# A minibinder on the helical face of MESH1

The binder covers a mostly helical surface of guanosine-3',5'-bis(diphosphate) 3'-pyrophosphohydrolase MESH1, where nonpolar side chains lie among charged ones and loops form the edges. The binder, 69 residues long, meets it mainly with helices 1 and 3.

Target sequence: MDSDAALLLEAADFAAFKHRDQRRKDTNSTPYINHPIGVARILSHEGGVTDIKVLQAALLHDTVEDTDTTLEELEAKFGEAVAGIVREVTDDKSLPKQERKRLQVEHAPHCSPQAKLVKLADKLYNLRDLNRCTPVGWNTERVQEYFVWASEVVKGLKGTNSALEGKLEDLFREAFNSDGKATRLYC

Starting binder: MSPEEILKKLYEILQIVGVPVSYEELKRLKDEYGYEKVLDYYLQKLFKNAEKIGFDPDSDENEEFYPKL

Here is the predicted structure of the unmutated complex.
């Protein structure tokens, strides 16, 4: 069965298994798999993205970074194009955290249009999560720092998807005017 | 993937994310409506569950499935 729905299910099933023991840092300890599924939903339902390879890459985008999955495994199962997008959105964990964050800002304008789409949706999901509830172990300053850093990454992604960029712009306008604290209405 | 594999994979993901459905109900719906309609319906529900923004779990879970199939 080669339908787009079946292809999405195959990627979602693979990612759900790989992330099965992982949880988000929200107060409800949400299954981690909700994040890649939510990123794919943002792309399809809010960004109008129909490219199945981009949607599969969104579902898989944290598997190499956060599980024992390798890019070779992804390429064998989902093909070169999907694995290539995942590679572009995977940090080099051999580097210190602040270096990885700096490199995301530096590399954002130079990644493929497909990787830019995944990055836009990923930032949108995470910023909405921060507005809903401060992650366990974070303070207000760390949330503000994340918003500032995310805004710098998104500047490099401009020109990719006007619907998603507009939604991110709204979030940044609210966060910087309200000092971040006033936008956490969902906790 | 075979249709049977699709149903099993769909059930497993739905359990992980907490969308309430039994495997027996998925089989019944597959027999009545076919694999493609069941897959399309529950993928959309899976996507809505993952966002949670604007999602109202009390208002639309079973209504949209049965009247629209």
């Amino acid at each position: 069965m080669d339908s787009d729905a079946a292809l999405l299910l195959e990627a979602a099933d693979f990612a759900a298994f790989k992330h099965r023991d992982q949880r988000r840092k929200d107060t409800n300890s949400t299954p981690y798999i909700n994040h890649p599924i939510g990123v794919a939903r943002i792309l399809s339902h809010e960004g109008g993205v129909t490219d199945i390879k981009v949607l599969q890459a969104a579902l898989l985008h944290d598997t190499v970074e956060d599980t024992d999955t390798t890019l070779e495994e992804l390429e064998a199962k989902f093909g070169e194009a999907v694995a290539g997008i995942v590679r572009e959105v995977t940090d080099d964990k051999s580097l210190p955290k602040q270096e990885r964050k700096r490199l995301q800002v530096e590399h954002a304008p130079h990644c493929s249009p497909q990787a830019k789409l995944v990055k836009l949706a990923d930032k949108l999901y995470n910023l909405r999560d921060l507005n809903r509830c401060t992650p366990v172990g974070w303070n207000t300053e760390r949330v503000q720092e994340y918003f500032v850093w995310a805004s710098e990454v998104v500047k490099g992604l401009k020109g990719t998807n006007s619907a998603l960029e507009g939604k991110l712009e709204d979030l940044f306008r609210e966060a910087f005017n309200s000092d971040g604290k006033a936008t956490r209405l969902y906790c | 993937m075979s249709p049977e594999e699709i149903l099993k994979k769909l059930y497993e993901i739905l359990q992980i994310v907490g969308v309430p459905v039994s495997y027996e109900e998925l089989k019944r719906l597959k027999d009545e409506y076919g694999y493609e309609k069941v897959l399309d319906y529950y993928l959309q529900k899976l996507f809505k569950n993952a966002e949670k923004i604007g999602f109202d779990p009390d208002s639309d879970e079973n209504e949209e499935f049965y009247p629209k199939l």

All structures and binding outcomes here are computer predictions, not measurements. Each step makes substitutions in the reference, the best binder so far, which is initially the starting design. Residues belong to the binder unless marked as the target's.

## The faces of helices 1 and 3

Step 1 is E36D+L39A, both in helix 3. E36 grazes target M1, and L39 rests on target A5 and L9. Which binds more tightly, the variant or the reference?

Result: The reference, by a wide predicted margin. The variant cannot be placed with confidence. Alanine may leave a gap over the nonpolar patch, though the shorter aspartate could also contribute.

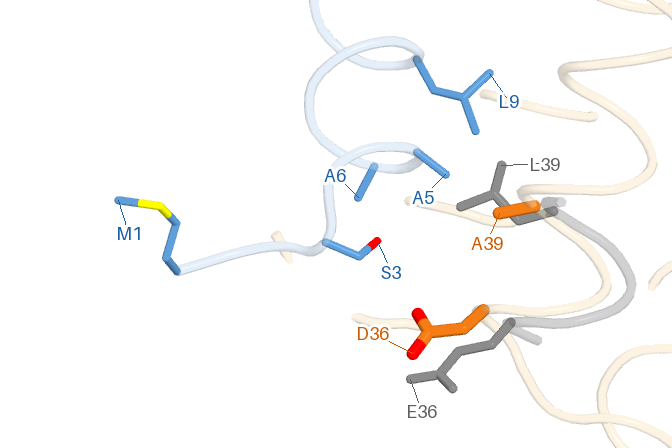
L39A and E36D near target M1, S3, A5, A6 and L9, with old side chains gray, new ones orange and target residues blue. Only one of the repeated predictions is pictured each time, with dashes for its possible hydrogen bonds; the description keeps to bonds found in a majority of the models.

Step 2 is M1I+V17I. M1, at the binder's tip, lies against target A6 and E10, while V17 in helix 1 brushes target I33, N34 and I37. Would this disrupt binding?

Result: Yes, predicted binding is severely disrupted, and no reliable pose emerges. Both sites stay hydrophobic, so shape may be the problem, but the contacts do not show where.

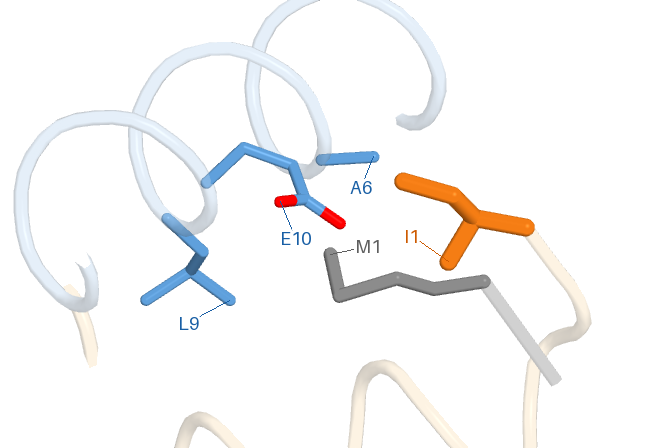
M1I beside target A6, L9 and E10.

Step 3 is K9R+F47Y. K9 in helix 1 touches target L9 and forms a salt bridge with target D13. F47 in helix 3 packs against target I37, R41 and H45. Would this hurt how the binder sticks?

Result: Yes, it is predicted to hurt badly, leaving the pose uncertain. Arginine keeps the charge, so one guess is that tyrosine's hydroxyl crowds a snug site, though neither change is tested alone.

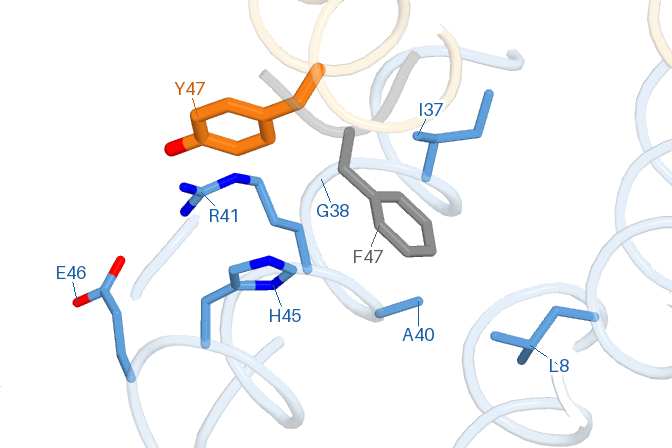
F47Y among target I37, A40, R41 and H45.

Step 4 is L10Y+L46S. L10 in helix 1 contacts target L9, and L46 in helix 3 contacts target I37. Is binding lost?

Result: Yes, computed binding declines steeply, with no trustworthy placement. Small, polar serine would cover target I37 poorly, and tyrosine may be too bulky at position 10.

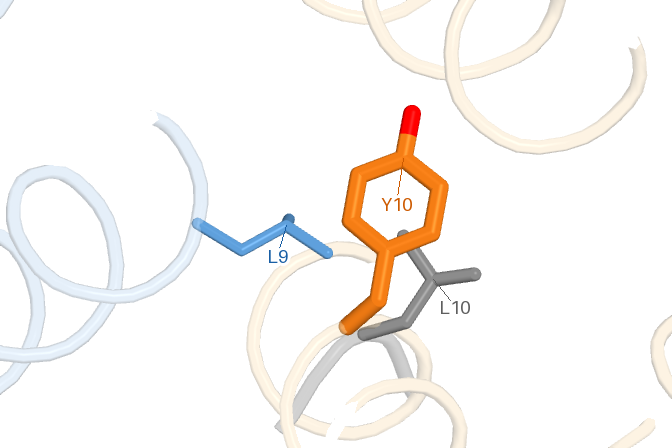
L10Y next to target L9.

Step 5 is F47Q+E51P, both in helix 3. F47 sits on target I37, R41 and H45. E51 leans on target R41, and its backbone hydrogen-bonds to target R132. Does the variant or the reference hold more tightly?

Result: The reference is predicted to be far stronger, and the variant finds no convincing pose. Glutamine gives up the aromatic surface and proline may distort the helix. Either could explain the loss.

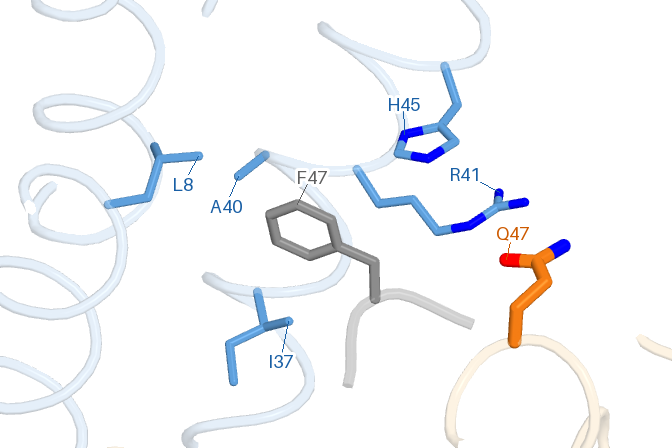
F47Q overlaid on the earlier design's pose, near target I37, R41 and H45.

## The ends of the helices and the adjoining loop

Step 6 is I16Y+K48E. I16 in helix 1 only skims target A16, P31 and I33, and K48 in helix 3 has no lasting target contact. Would this disrupt binding?

Result: No, it enhances predicted binding, and the variant becomes the reference. The pose shifts, Y16 packs against all three residues, and I13 trades target D13 for target A16. The larger ring probably fills space that isoleucine left open. E48 makes no steady contact, although a charge effect remains possible.

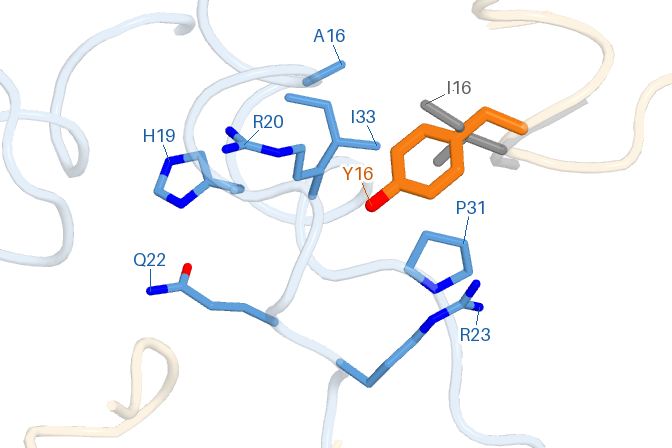
I16Y beside target A16, R20, P31 and I33.

Step 7 is I53W+K68W. I53, in the loop after helix 3, now touches target T30 and Y125, with a backbone hydrogen bond to target R132. K68 in the tail makes no steady contact. Would this hurt the binder's grip?

Result: No, the prediction shows no real effect, so the reference stays. In a shifted pose, W53 moves to target P31 and N34, F55 meets target R132, and W68 stays free. The new contacts seem merely to replace the old.

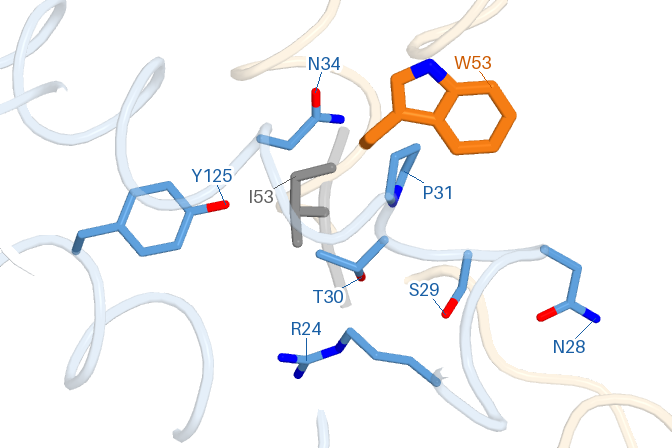
W53 from the I53W substitution, near target T30, P31, N34 and Y125.

Step 8 is A50L+E64D. A50 in helix 3 sits against target N34 and I37, while E64 in the tail has no regular partner. Is binding lost?

Result: Yes, modelled binding falls sharply, and no pose is dependable. Leucine probably needs more room than this close approach allows, though E64D cannot be excluded.

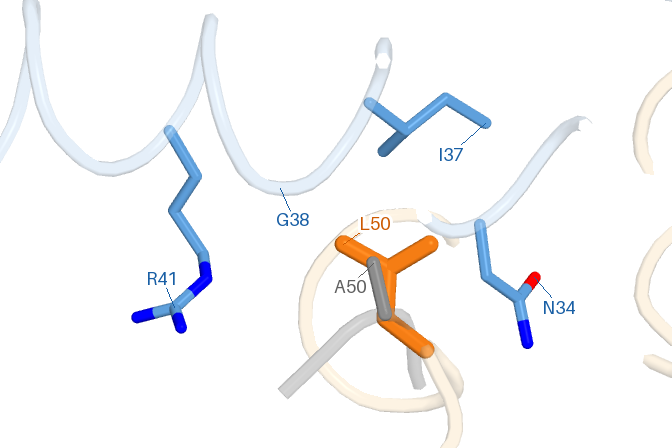
A50L facing target N34, I37, G38 and R41.

## Along helix 1

Step 9 is I6L+I13L. I6 contacts target M1 and L9, and I13 contacts target A12 and A16. Which binds more tightly, this variant or the reference?

Result: The variant, by a large predicted margin, and it becomes the reference. L6 lies on target A6 and L13 on target A12. As the pose shifts, Y16 leaves target A16 and hydrogen-bonds to the backbone of target R20. E36 reaches target S3, L39 trades target A5 for target M1, and E12 moves away from the like-charged target D13.

Leucine branches farther from the backbone than isoleucine and favors helices more, which may let the whole face settle better. The two substitutions share the credit.

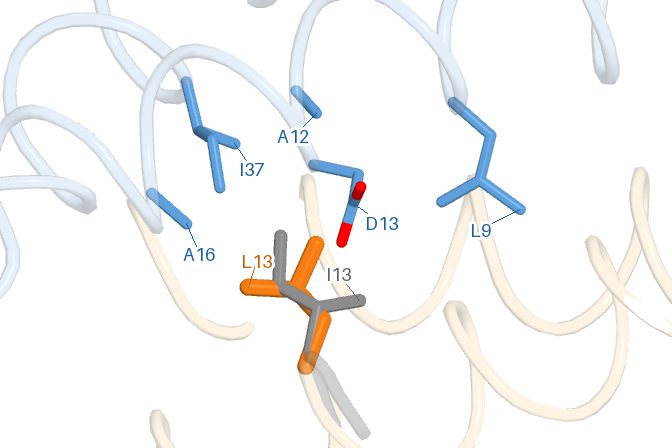
I13L near target L9, A12, D13 and A16.

Step 10 is L7F+L10G+I53L. L7 has no steady target contact, L10 touches target L9, and loop residue I53 now only grazes target D26, Y125, D129 and R132. Would this disrupt binding?

Result: No, computed binding improves, and this becomes the reference. L53 rests on target Y125, while F7 and G10 make no lasting contact. In the shifted pose, Y42 covers target L9, E36 hydrogen-bonds to target S3, and the M1 backbone bonds to target E10. Q44 loses its bond to target H45. Removing the side chain at position 10 may make room for Y42, but no substitution is isolated.

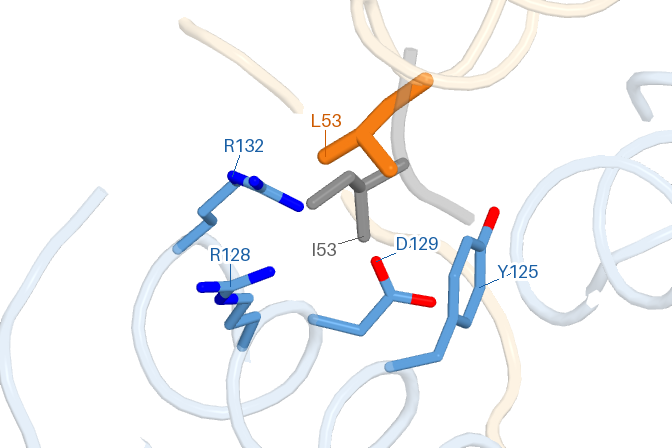
I53L near target Y125, D129 and R132.

## The tail and the helix contacts

Step 11 is E61D+Y66R+K68R, all in the tail. E61 has no stable partner, Y66 lies on target P135, and K68 touches target E65. Would this hurt how the binder sticks?

Result: No, likely no real effect on predicted binding, and the reference stays. The pose shifts and both arginines lack steady contacts. D61 gains a salt bridge to target K97, packing on target W138 and a backbone hydrogen bond to target R142. These may offset the losses, or the tail may matter little.

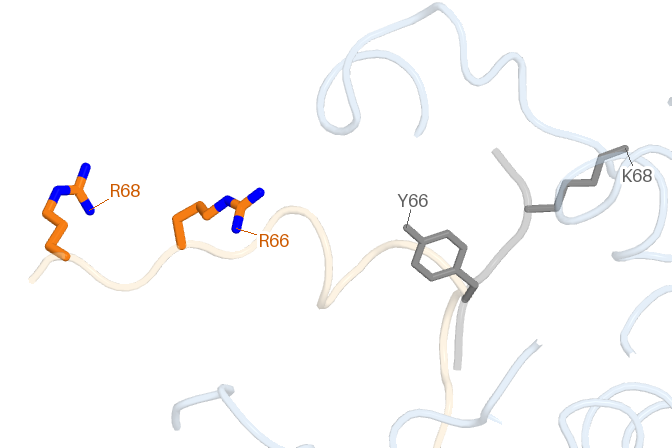
K68R and Y66R with the old binder laid onto the new pose, where no target residue is near enough to draw.

Step 12 is L6F+L46I+L69M. L6 in helix 1 now nestles against target A6, L9 and E10. L46 in helix 3 touches target I37, and terminal L69 has no steady contact. Is binding lost?

Result: Yes, predicted binding drops heavily, with no credible pose. Phenylalanine may overfill its site, or isoleucine's branching may fit poorly against target I37.

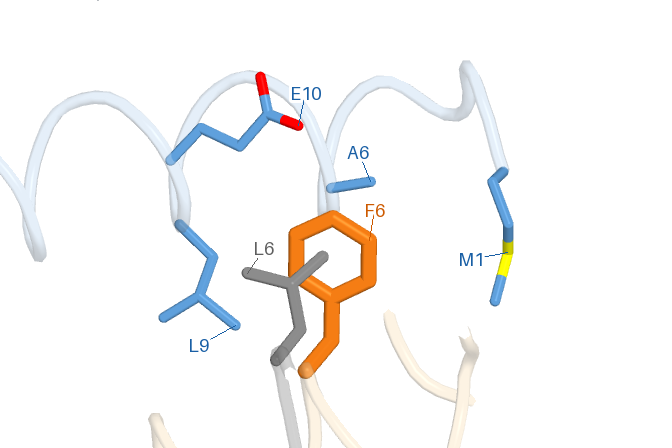
L6F beside target M1, A6, L9 and E10.

Step 13 is L39V+L53I+P67A. L39 in helix 3 covers target M1, A6 and L9. In the loops, L53 touches target Y125 and P67 brushes target N126. Which binds more tightly, the variant or the reference?

Result: Neither, as they look equivalent in the prediction, and the reference is kept. The pose shifts, with V39 holding the same partners and adding target A5. I53 meets target N34 and R132, A67 is free, and E36 loses its bond to target S3. Valine apparently supplies enough nonpolar surface, where the alanine of step 1 may not.

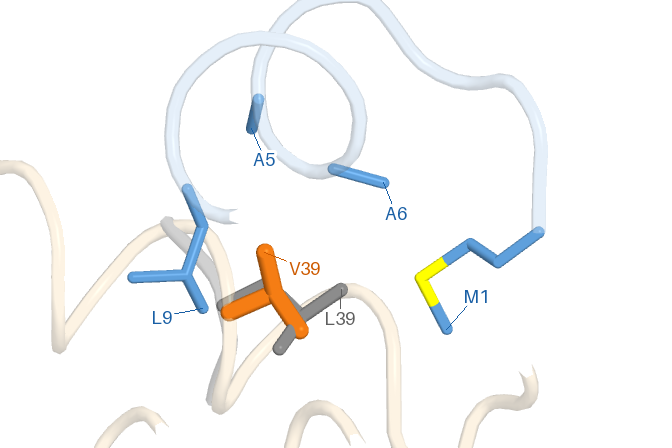
L39V over target M1, A5, A6 and L9.

## Helix 1 and the edges of the site

Step 14 is L13G+Y16W, both in helix 1. L13 sits on target A12. Y16 packs against target P31 and I33 and hydrogen-bonds to the backbone of target R20. Would this disrupt binding?

Result: Yes, modelled binding is greatly weakened and the placement is unreliable. Glycine removes the contact with target A12, and tryptophan lacks tyrosine's hydroxyl, so both are plausible causes.

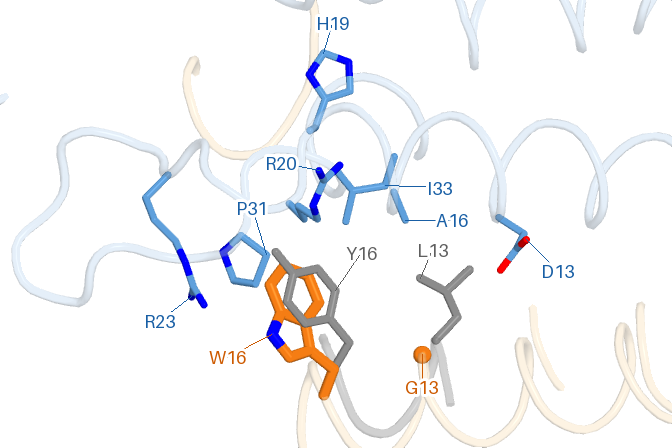
Y16W and L13G overlaid on the earlier design's pose, near target D13, A16, R20, P31 and I33.

Step 15 is L13P+E36D+E64D. L13 contacts target A12, E36 in helix 3 hydrogen-bonds to target S3, and E64 in the tail has no steady partner. Would this hurt the binder's hold?

Result: Yes, it is predicted to hurt a great deal, and no pose is convincing. Proline probably disturbs helix 1. However, each aspartate substitution also appears in an earlier large loss, so neither is cleared.

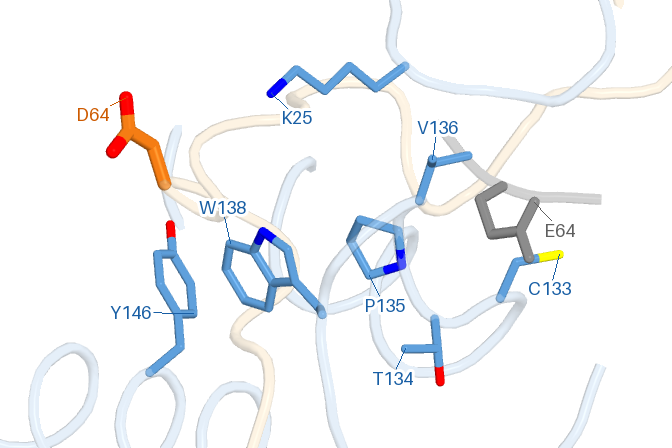
E64D overlaid on the earlier design's pose, near target P135, V136 and W138.

Step 16 is E36F+L53I+Y66F. E36 bonds to target S3, while loop residues L53 and Y66 lie on target Y125 and P135, respectively. Is binding lost?

Result: No, predicted binding is preserved, and the reference stands. In a shifted pose, F36 packs against target S3, I53 skims target R132, and F66 has no steady contact. The hydrogen bond to target S3 therefore seems dispensable, as does leucine at position 53.

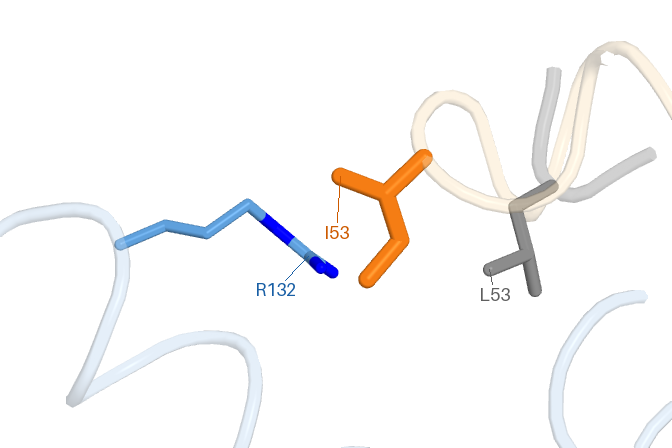
L53I near target R132, with the old binder laid onto the new pose.

Step 17 is M1R+L6M. M1 lies against target E10 and hydrogen-bonds to it through the backbone. L6 in helix 1 contacts target A6, L9 and E10. Does the variant or the reference bind more tightly?

Result: The reference does in the prediction, and it is retained. The pose shifts, and R1 forms a salt bridge with target E10 but also approaches the positive target K77. M6 touches target M1 and L9, losing target A6 and E10. Repulsion or altered packing may outweigh the new bridge.

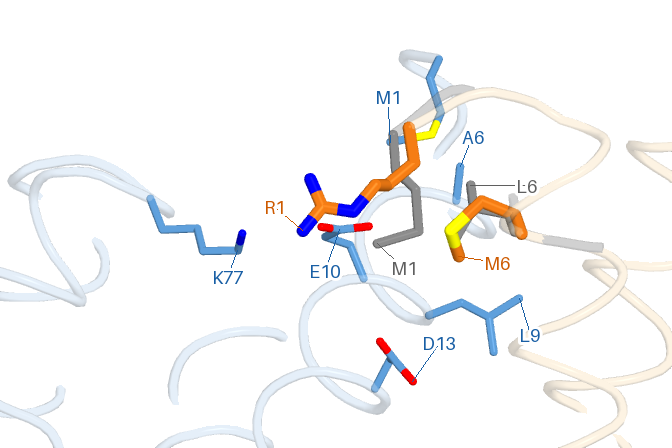
M1R and L6M near target A6, L9, E10 and K77.

Step 18 is K9H+F65N. K9 in helix 1 rests against target D13, and F65 in the tail against target D129. Would this disrupt binding?

Result: No, computed binding looks undisturbed, and the reference stays. The pose shifts, H9 packs against and hydrogen-bonds to target D13, and N65 makes no lasting contact. Histidine seems an adequate partner for the aspartate, and the F65 contact appears expendable.

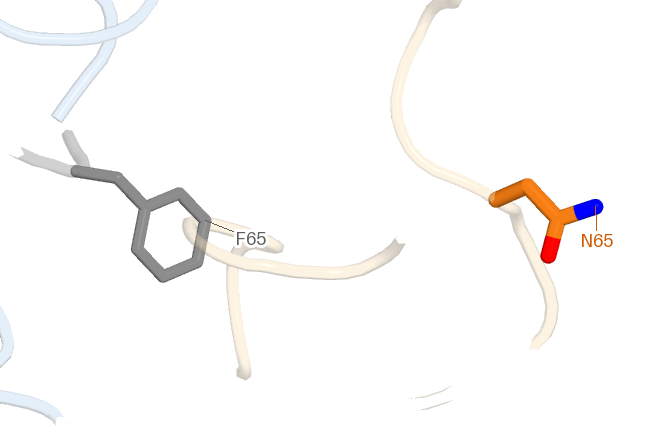
F65N with the old binder laid onto the new pose, with no target residue close enough to show.

## The interface as a whole

The best design comes from step 10 and carries I6L+L7F+L10G+I13L+I16Y+K48E+I53L. It has a confident modelled interface and is predicted to bind far better than the start.

Final binder: MSPEELFKKGYELLQYVGVPVSYEELKRLKDEYGYEKVLDYYLQKLFENAEKLGFDPDSDENEEFYPKL

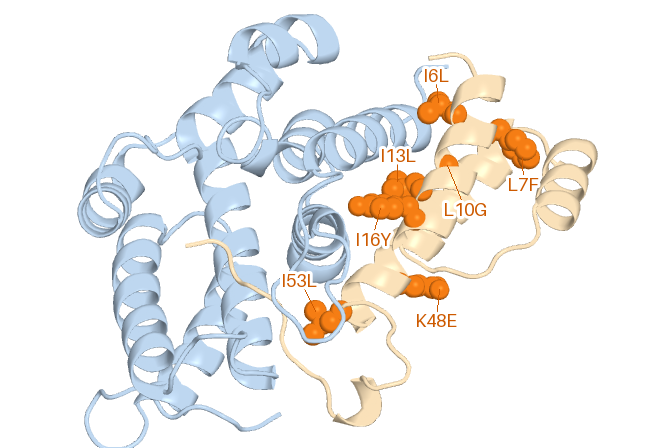
The final complex, with the target pale blue, the binder pale orange and side chains that differ from the start as orange spheres.

The predictions favor closely fitted nonpolar side chains over the target's helices, although grouped substitutions make each preference an inference. Helix 1 does best with leucines at 6 and 13, covering target A6, L9 and A12. Tyrosine at 16 combines packing on target P31 and I33 with a bond to the backbone of target R20. Lysine or histidine at 9 can face target D13.

In helix 3, the favored pattern is leucine or valine at 39 and Y42 over target L9, with L46, F47 and a small A50 around target I37. E51 pairs with target R41. Position 53 and the tail accept varied side chains, and new contacts there need not improve predicted binding.

The predictions argue against proline in the contact helices, extra bulk at 6, 10 or 50, very small residues at 13, 39 or 46, and replacing F47 or Y16. They also warrant caution with changes to M1 and with aspartate at 36 or 64, which appear only in weaker variants.